# Designing a minibinder against a TIGR04076 family protein

This site on a TIGR04076 family protein mixes greasy and charged chemistry. Leucine, valine, methionine and proline share a surface of helices and loops with arginine, lysine and aspartate, so a binder must cover nonpolar patches without stranding charges away from water.

Target sequence: MPRCKITVLKRTLDQDLIDEYLEDTYRGLGPCECFRDGQEFVIEGHEELAKVPEGFCPWAWADIRKDILTIQVGGDMPGMKRAGTAITGCTDWFRPVIFKLERMEEGEGA

Starting binder, 80 residues: SSMEYAKEKFKAQAQGIEKYIELTGNEELALEIFSDLLASGSSKLATEENVKTLKRIIALVKNESIKKKFQELLDSFLAQ

The predicted pose of the binder on its target:
Amino acid sequence: MPRCKITVLKRTLDQDLIDEYLEDTYRGLGPCECFRDGQEFVIEGHEELAKVPEGFCPWAWADIRKDILTIQVGGDMPGMKRAGTAITGCTDWFRPVIFKLERMEEGEGA
Amino acid sequence: SSMEYAKEKFKAQAQGIEKYIELTGNEELALEIFSDLLASGSSKLATEENVKTLKRIIALVKNESIKKKFQELLDSFLAQ
Repeated sequence: MPRCKITVLKRTLDQDLIDEYLEDTYRGLGPCECFRDGQEFVIEGHEELAKVPEGFCPWAWADIRKDILTIQVGGDMPGMKRAGTAITGCTDWFRPVIFKLERMEEGEGA
Repeated sequence: SSMEYAKEKFKAQAQGIEKYIELTGNEELALEIFSDLLASGSSKLATEENVKTLKRIIALVKNESIKKKFQELLDSFLAQ
């Protein structure tokens, strides 16, 4: 199976929701600390998706594995301008992390 | 509409699991991803076409213990 590259596109922060709905002790809550903008992970074409990659948030991993699998087997999400590219994210409603998934051709760099 | 987009996305994801089993035979990981998909979705995404795909996935599973777990997840999903 082709490799899939995961890129951290955005670490979002819904400060208006935090301010309105979370207790004051959380007003200093920032973007997700598990990732940095532009961080990349490459999932090998033979790698099983059962293991959380080192440095990857387990919550986010559980949210996006089905999308990685879809891309790796040659599927595409509806409406995407480019085949092999998908946008997905974790379900942290106050600070979602948005990822880009890209199918890599077999034999492309590691 | 946003519902039609969601139905098409679900379709692509379900077809991905079907192809994954065909390509790899890794039924245990496929079960995990099947569970993730059904947990993230709503029974409103269970169009006739999507249910057929979910049933095809189960039909590909050779291990009877694992197949039973797939079926239990599908039954629970459709009962929502």

Every structure and binding outcome here is computed, and nothing is measured.

Initially, binder helix 1 runs past target P78, M77, D67 and V73, while helix 2 meets target L49, A50, R65, K66 and L69. Each step applies swaps to the baseline, the best binder so far.

## 1. Positions 9 and 36

Swapping K to T at position 9 and D to L at position 36 seems to hurt predicted binding greatly. In the baseline, binder K9 lies against target M77 and P78, and binder D36 forms a salt bridge with target R65. The variant has no reliable placement. Leucine cannot pair with arginine, a plausible cause, though either swap could be responsible. The baseline stays.

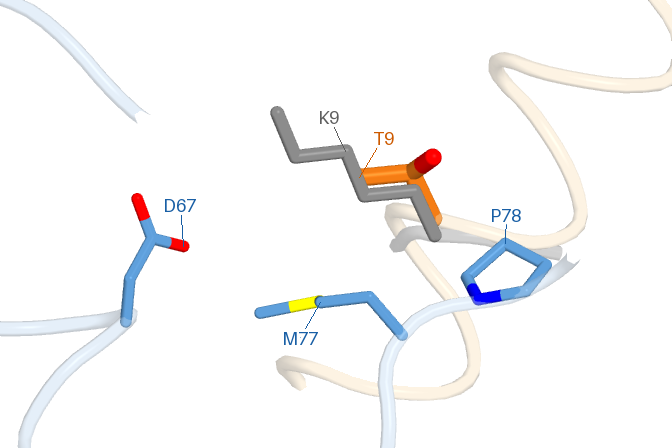
K to T at position 9, with the old side chain gray, the new one orange, and target D67, M77 and P78 blue. Here and below, any dashes link polar atoms that lie close in one sampled model; a bond that most other predictions lack is treated as absent in the text.

## 2. Positions 46 and 66

The mutant has A to G at position 46 and I to L at position 66; predicted binding is roughly preserved. These binder positions, in a loop and helix 4 respectively, make no consistent target contact before or after, which probably explains the indifference. Neither swap is kept.

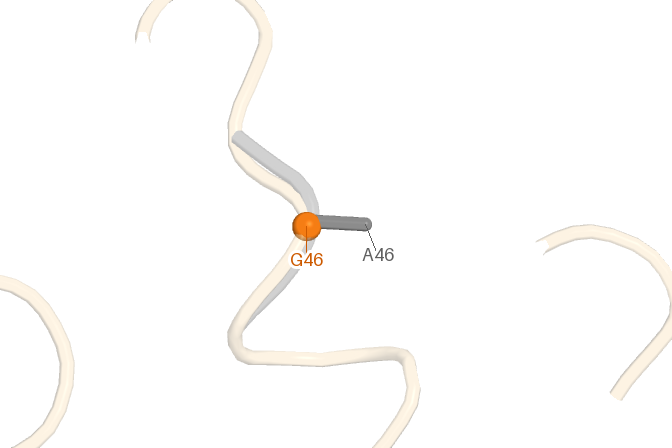
A to G at position 46, with no target residue near enough to draw.

## 3. Positions 8, 16 and 32

Carrying E to F at position 8, G to T at position 16 and E to W at position 32, the binder is predicted to be far weaker than the baseline. Beforehand, binder E8 touches target P78, binder G16 grazes target L69 and V73, and binder E32 pairs with target R65. The variant cannot be placed with confidence, perhaps because tryptophan removes a charge pair or threonine crowds a close approach. The swaps are dropped.

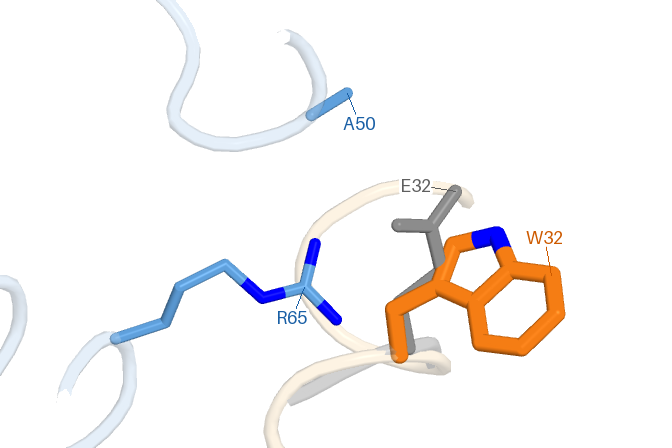
E to W at position 32, overlaid on the baseline pose, with target A50 and R65.

## 4. Positions 9 and 37

Swapping K to M at position 9 and L to F at position 37 seems to hurt modelled binding. Binder M9 still meets target M77 and P78, and binder F37, like the leucine, rests against target K66. These unchanged contacts do not explain the decline. The baseline stands.

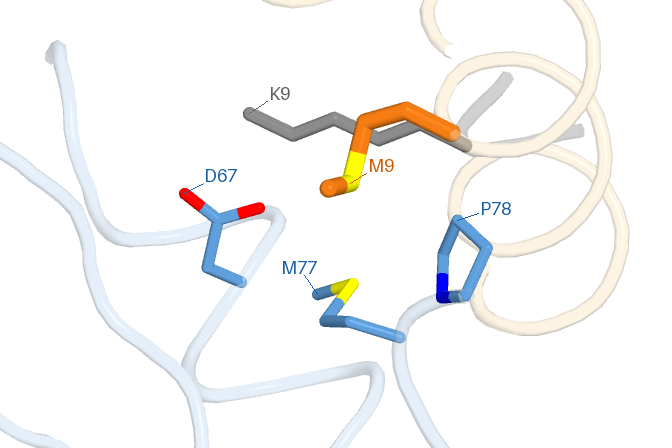
K to M at position 9, with target D67, M77 and P78.

## 5. Positions 16 and 36

The mutant has G to W at position 16 and D to Q at position 36; predicted binding is sharply diminished. No dependable pose emerges. Tryptophan may not fit where glycine skims target L69 and V73, and glutamine, though polar, lacks the charge that pairs with target R65. Both swaps are discarded.

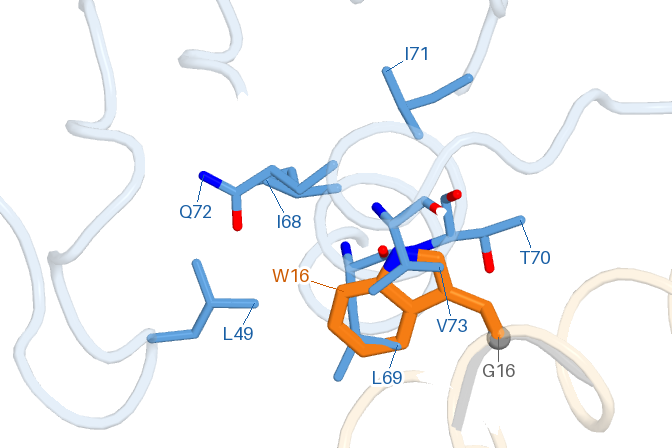
G to W at position 16, overlaid on the baseline pose, with target residues including L69, T70 and V73.

## 6. Positions 16 and 29

Carrying G to Y at position 16 and L to Y at position 29, the binder is expected to be much weaker than the baseline. Binder L29 ordinarily covers target L49 and A50, but the variant's placement is uncertain. Both acids facing target R65 remain in the sequence, so excess bulk at one or both swapped positions is a reasonable suspicion. Neither is kept.

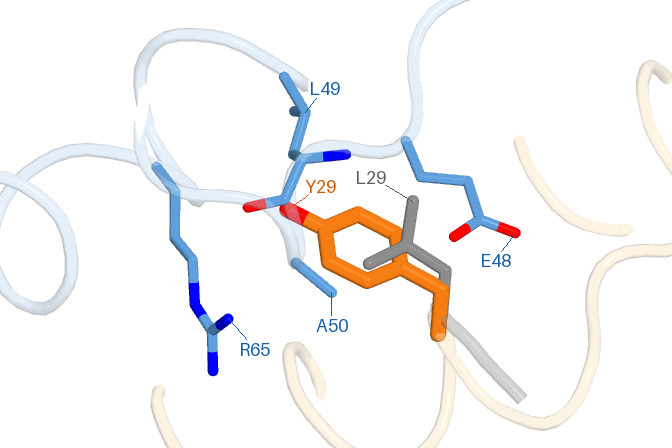
L to Y at position 29, with target E48, L49, A50 and R65.

## 7. Positions 20 and 36

Swapping Y to L at position 20 and D to E at position 36 seems to help predicted binding greatly. Binder Y20 touches target M1, L69 and V73, whereas the smaller L20 meets target H46 and L69. Binder E36 keeps the salt bridge to target R65 and also reaches target A62. Elsewhere, binder Y5 loses its hydrogen bond to the target P78 backbone, and binder L23 leaves target V73.

Glutamate's extra methylene may ease the charge pairing, and leucine may let helix 1 settle differently, but their contributions cannot be separated. Both enter the baseline.

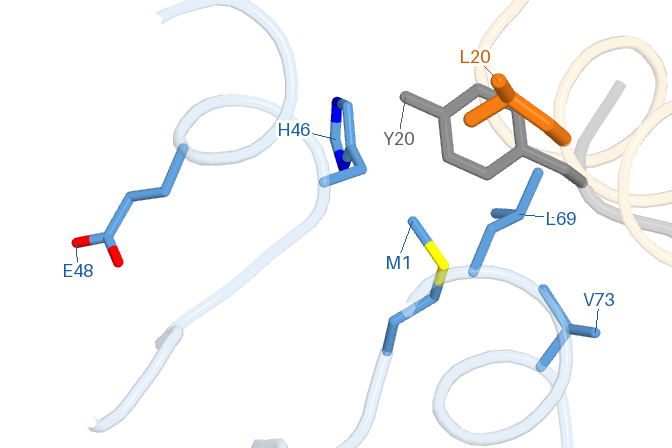
Y to L at position 20, with target M1, H46, E48, L69 and V73.

## 8. Positions 9, 36 and 37

The mutant has K to H at position 9, E to M at position 36 and L to D at position 37; computed binding is severely diminished. With no trustworthy pose, its contacts are unknown. Methionine cannot form the salt bridge to target R65, and aspartate may poorly replace leucine's nonpolar contact with target K66, despite its complementary charge. Histidine's role beside target M77 and P78 is unclear. The baseline holds.

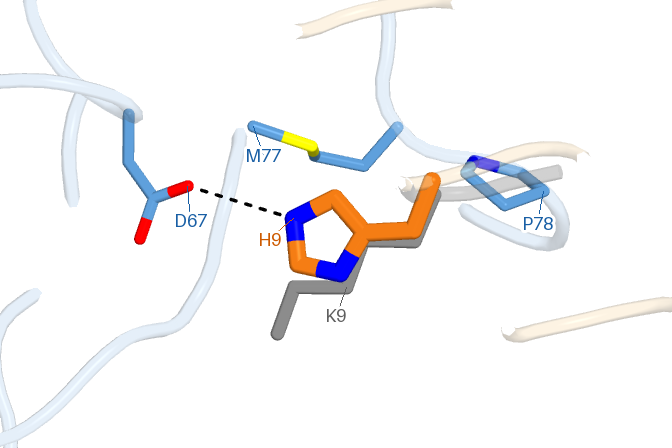
K to H at position 9, with target D67, M77 and P78.

## 9. Positions 13, 32 and 37

Carrying Q to M at position 13, E to Y at position 32 and L to W at position 37, the binder is predicted to be far weaker. In the baseline, binder Q13 leans on target K66 and hydrogen bonds to target D67. The variant finds no convincing placement, possibly because it gives up that bonding group and an acid facing target R65 while adding bulk beside K66. Nothing carries forward.

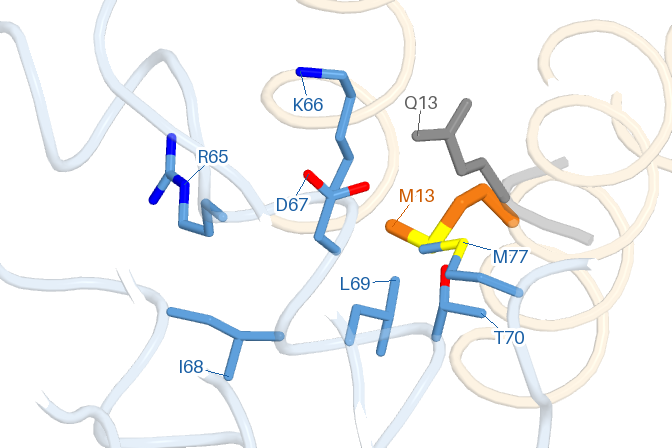
Q to M at position 13, overlaid on the baseline pose, with target residues including K66, D67 and M77.

## 10. Positions 13 and 36

Swapping Q to K at position 13 and E to G at position 36 seems to hurt modelled binding badly. The pose becomes unreliable. Lysine could pair with target D67 but might also be repelled by target K66, while glycine offers no side chain to target A62 or R65. Both swaps are dropped.

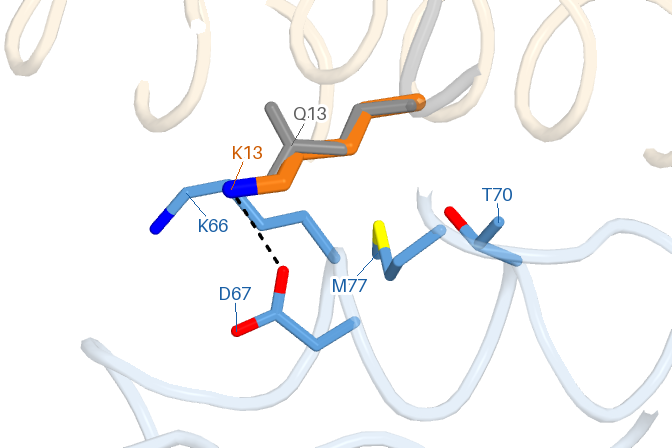
Q to K at position 13, with target K66, D67, T70 and M77.

## 11. Positions 12 and 33

The mutant has A to L at position 12 and I to Q at position 33; predicted binding is greatly diminished. Binder A12 only brushes target T70 and D76, while binder I33 nestles against target R65, K66 and L69. The variant has no well-defined pose. Leucine may need too much room, or polar glutamine may suit the nonpolar parts of those side chains poorly. The baseline stays.

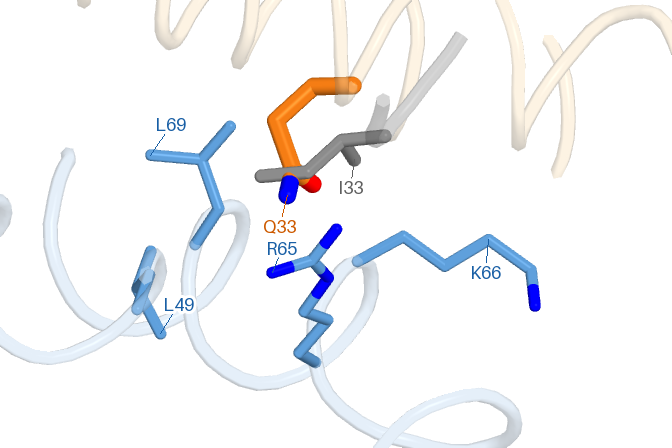
I to Q at position 33, with target L49, R65, K66 and L69.

## 12. Positions 5 and 9

Carrying Y to F at position 5 and K to E at position 9, the binder is predicted to be stronger than the baseline. Without its hydroxyl, the ring still meets target P78 and adds target G79. Binder E9 keeps the contact with P78 but loses target M77. Aromatic faces suit proline, and the charge reversal may favor a site containing basic residues, although no new salt bridge appears. Both swaps are kept, with neither tested alone.

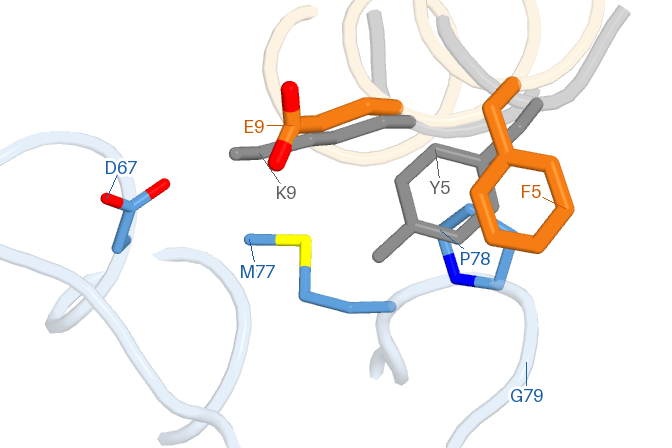
K to E at position 9 and Y to F at position 5, with target D67, M77, P78 and G79.

## 13. Positions 5 and 29

Swapping F to Y at position 5 and L to V at position 29 seems to hurt predicted binding. Binder Y5 gains a hydrogen bond to the target P78 backbone but loses target G79. Binder V29 retains target L49 and A50, yet both it and binder N26 lose touch with target H46. Valine may be too short here, though tyrosine could share the blame. Neither is kept.

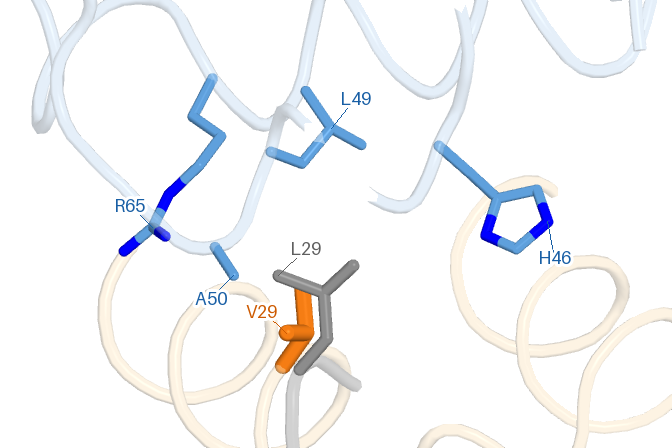
L to V at position 29, with target H46, L49, A50 and R65.

## 14. Positions 6, 33 and 76

The mutant has A to E at position 6, I to V at position 33 and S to A at position 76; computed binding is enhanced. Binder V33 keeps target R65, K66 and L69 but gives up target L49, which isoleucine reaches in the current baseline. Binder N26, in a loop, gains a hydrogen bond to target H46, perhaps because the smaller valine permits a subtle shift. Binder positions 6 and 76 have no persistent target contact before or after, but could affect helix stability or overall charge. All three swaps join the baseline.

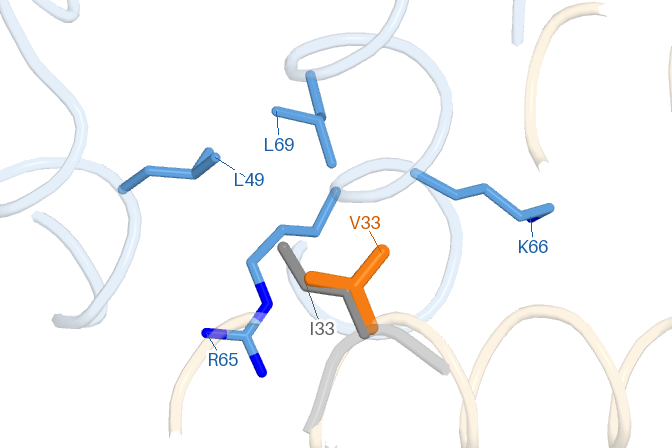
I to V at position 33, with target L49, R65, K66 and L69.

## 15. Positions 5 and 8

Carrying F to Y at position 5 and E to A at position 8, the binder is expected to be weaker than the baseline. Both positions still touch target P78, and tyrosine again bonds to its backbone. That bond may not repay the cost of taking the hydroxyl out of water, or the loss of glutamate may matter. The baseline is unchanged.

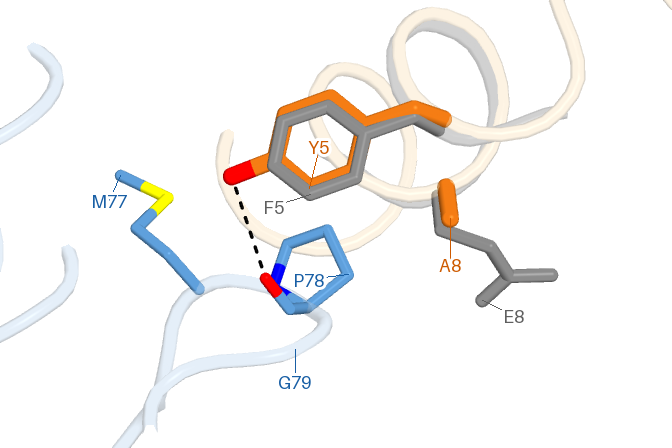
F to Y at position 5 and E to A at position 8, with target M77, P78 and G79.

## 16. Positions 5, 13 and 67

Swapping F to Y at position 5, Q to H at position 13 and K to R at position 67 seems to hurt modelled binding. Binder Y5 bonds to the target P78 backbone, and binder H13 preserves glutamine's contacts while also pressing against target D67. Binder position 67 still has no regular partner on the target. Binder A12 and L23 newly touch target M77 and V73, respectively. These added contacts leave the decline unexplained, and the swaps are dropped.

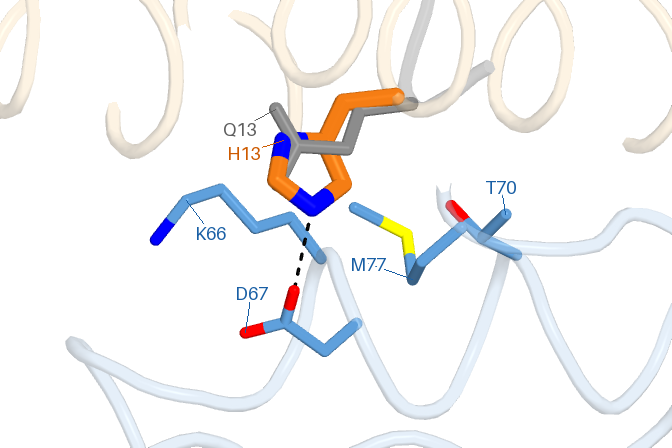
Q to H at position 13, with target K66, D67, T70 and M77.

## What this target wants

The best design comes from step 14 and combines the swaps of steps 7, 12 and 14. Its interface is confidently modelled, and its predicted binding is far better than the start's.

Final sequence: SSMEFEKEEFKAQAQGIEKLIELTGNEELALEVFSELLASGSSKLATEENVKTLKRIIALVKNESIKKKFQELLDAFLAQ

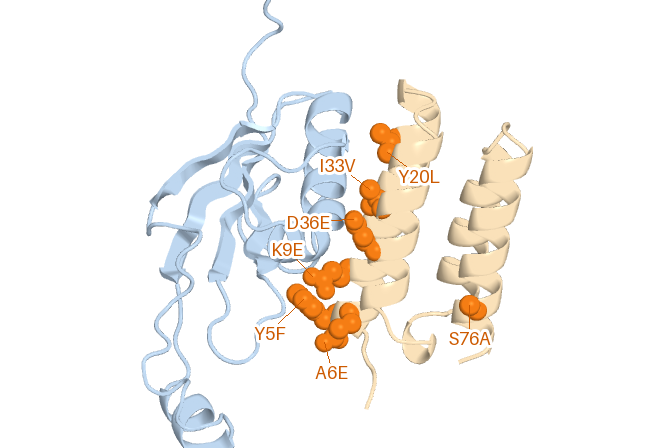
The final complex, with the target pale blue, the binder pale orange and side chains that differ from the start as orange spheres.

On binder helix 2, the predictions favor acids at positions 32 and 36 facing target R65, with glutamate at both in the best design. Every variant lacking either acid fares far worse. Aliphatic side chains complete this face: binder L29 against target H46, L49 and A50, binder V33 against target R65, K66 and L69, and binder L37 against target K66.

On helix 1, they favor binder F5, E8 and E9 around target P78, a neutral Q13 bonding to target D67, and L20 against target L69. Binder K19 covers target V73, while binder T24 and the loop residue N26 engage target H46.

They disfavor larger residues at binder positions 12 and 16, aromatics at 29, 32 and 37, and polar replacements at 33 and 37. Restoring tyrosine at position 5 consistently accompanies weaker predicted binding despite its hydrogen bond, so an extra contact is no guarantee of improvement. Because every step combines swaps, each single-position preference remains an inference.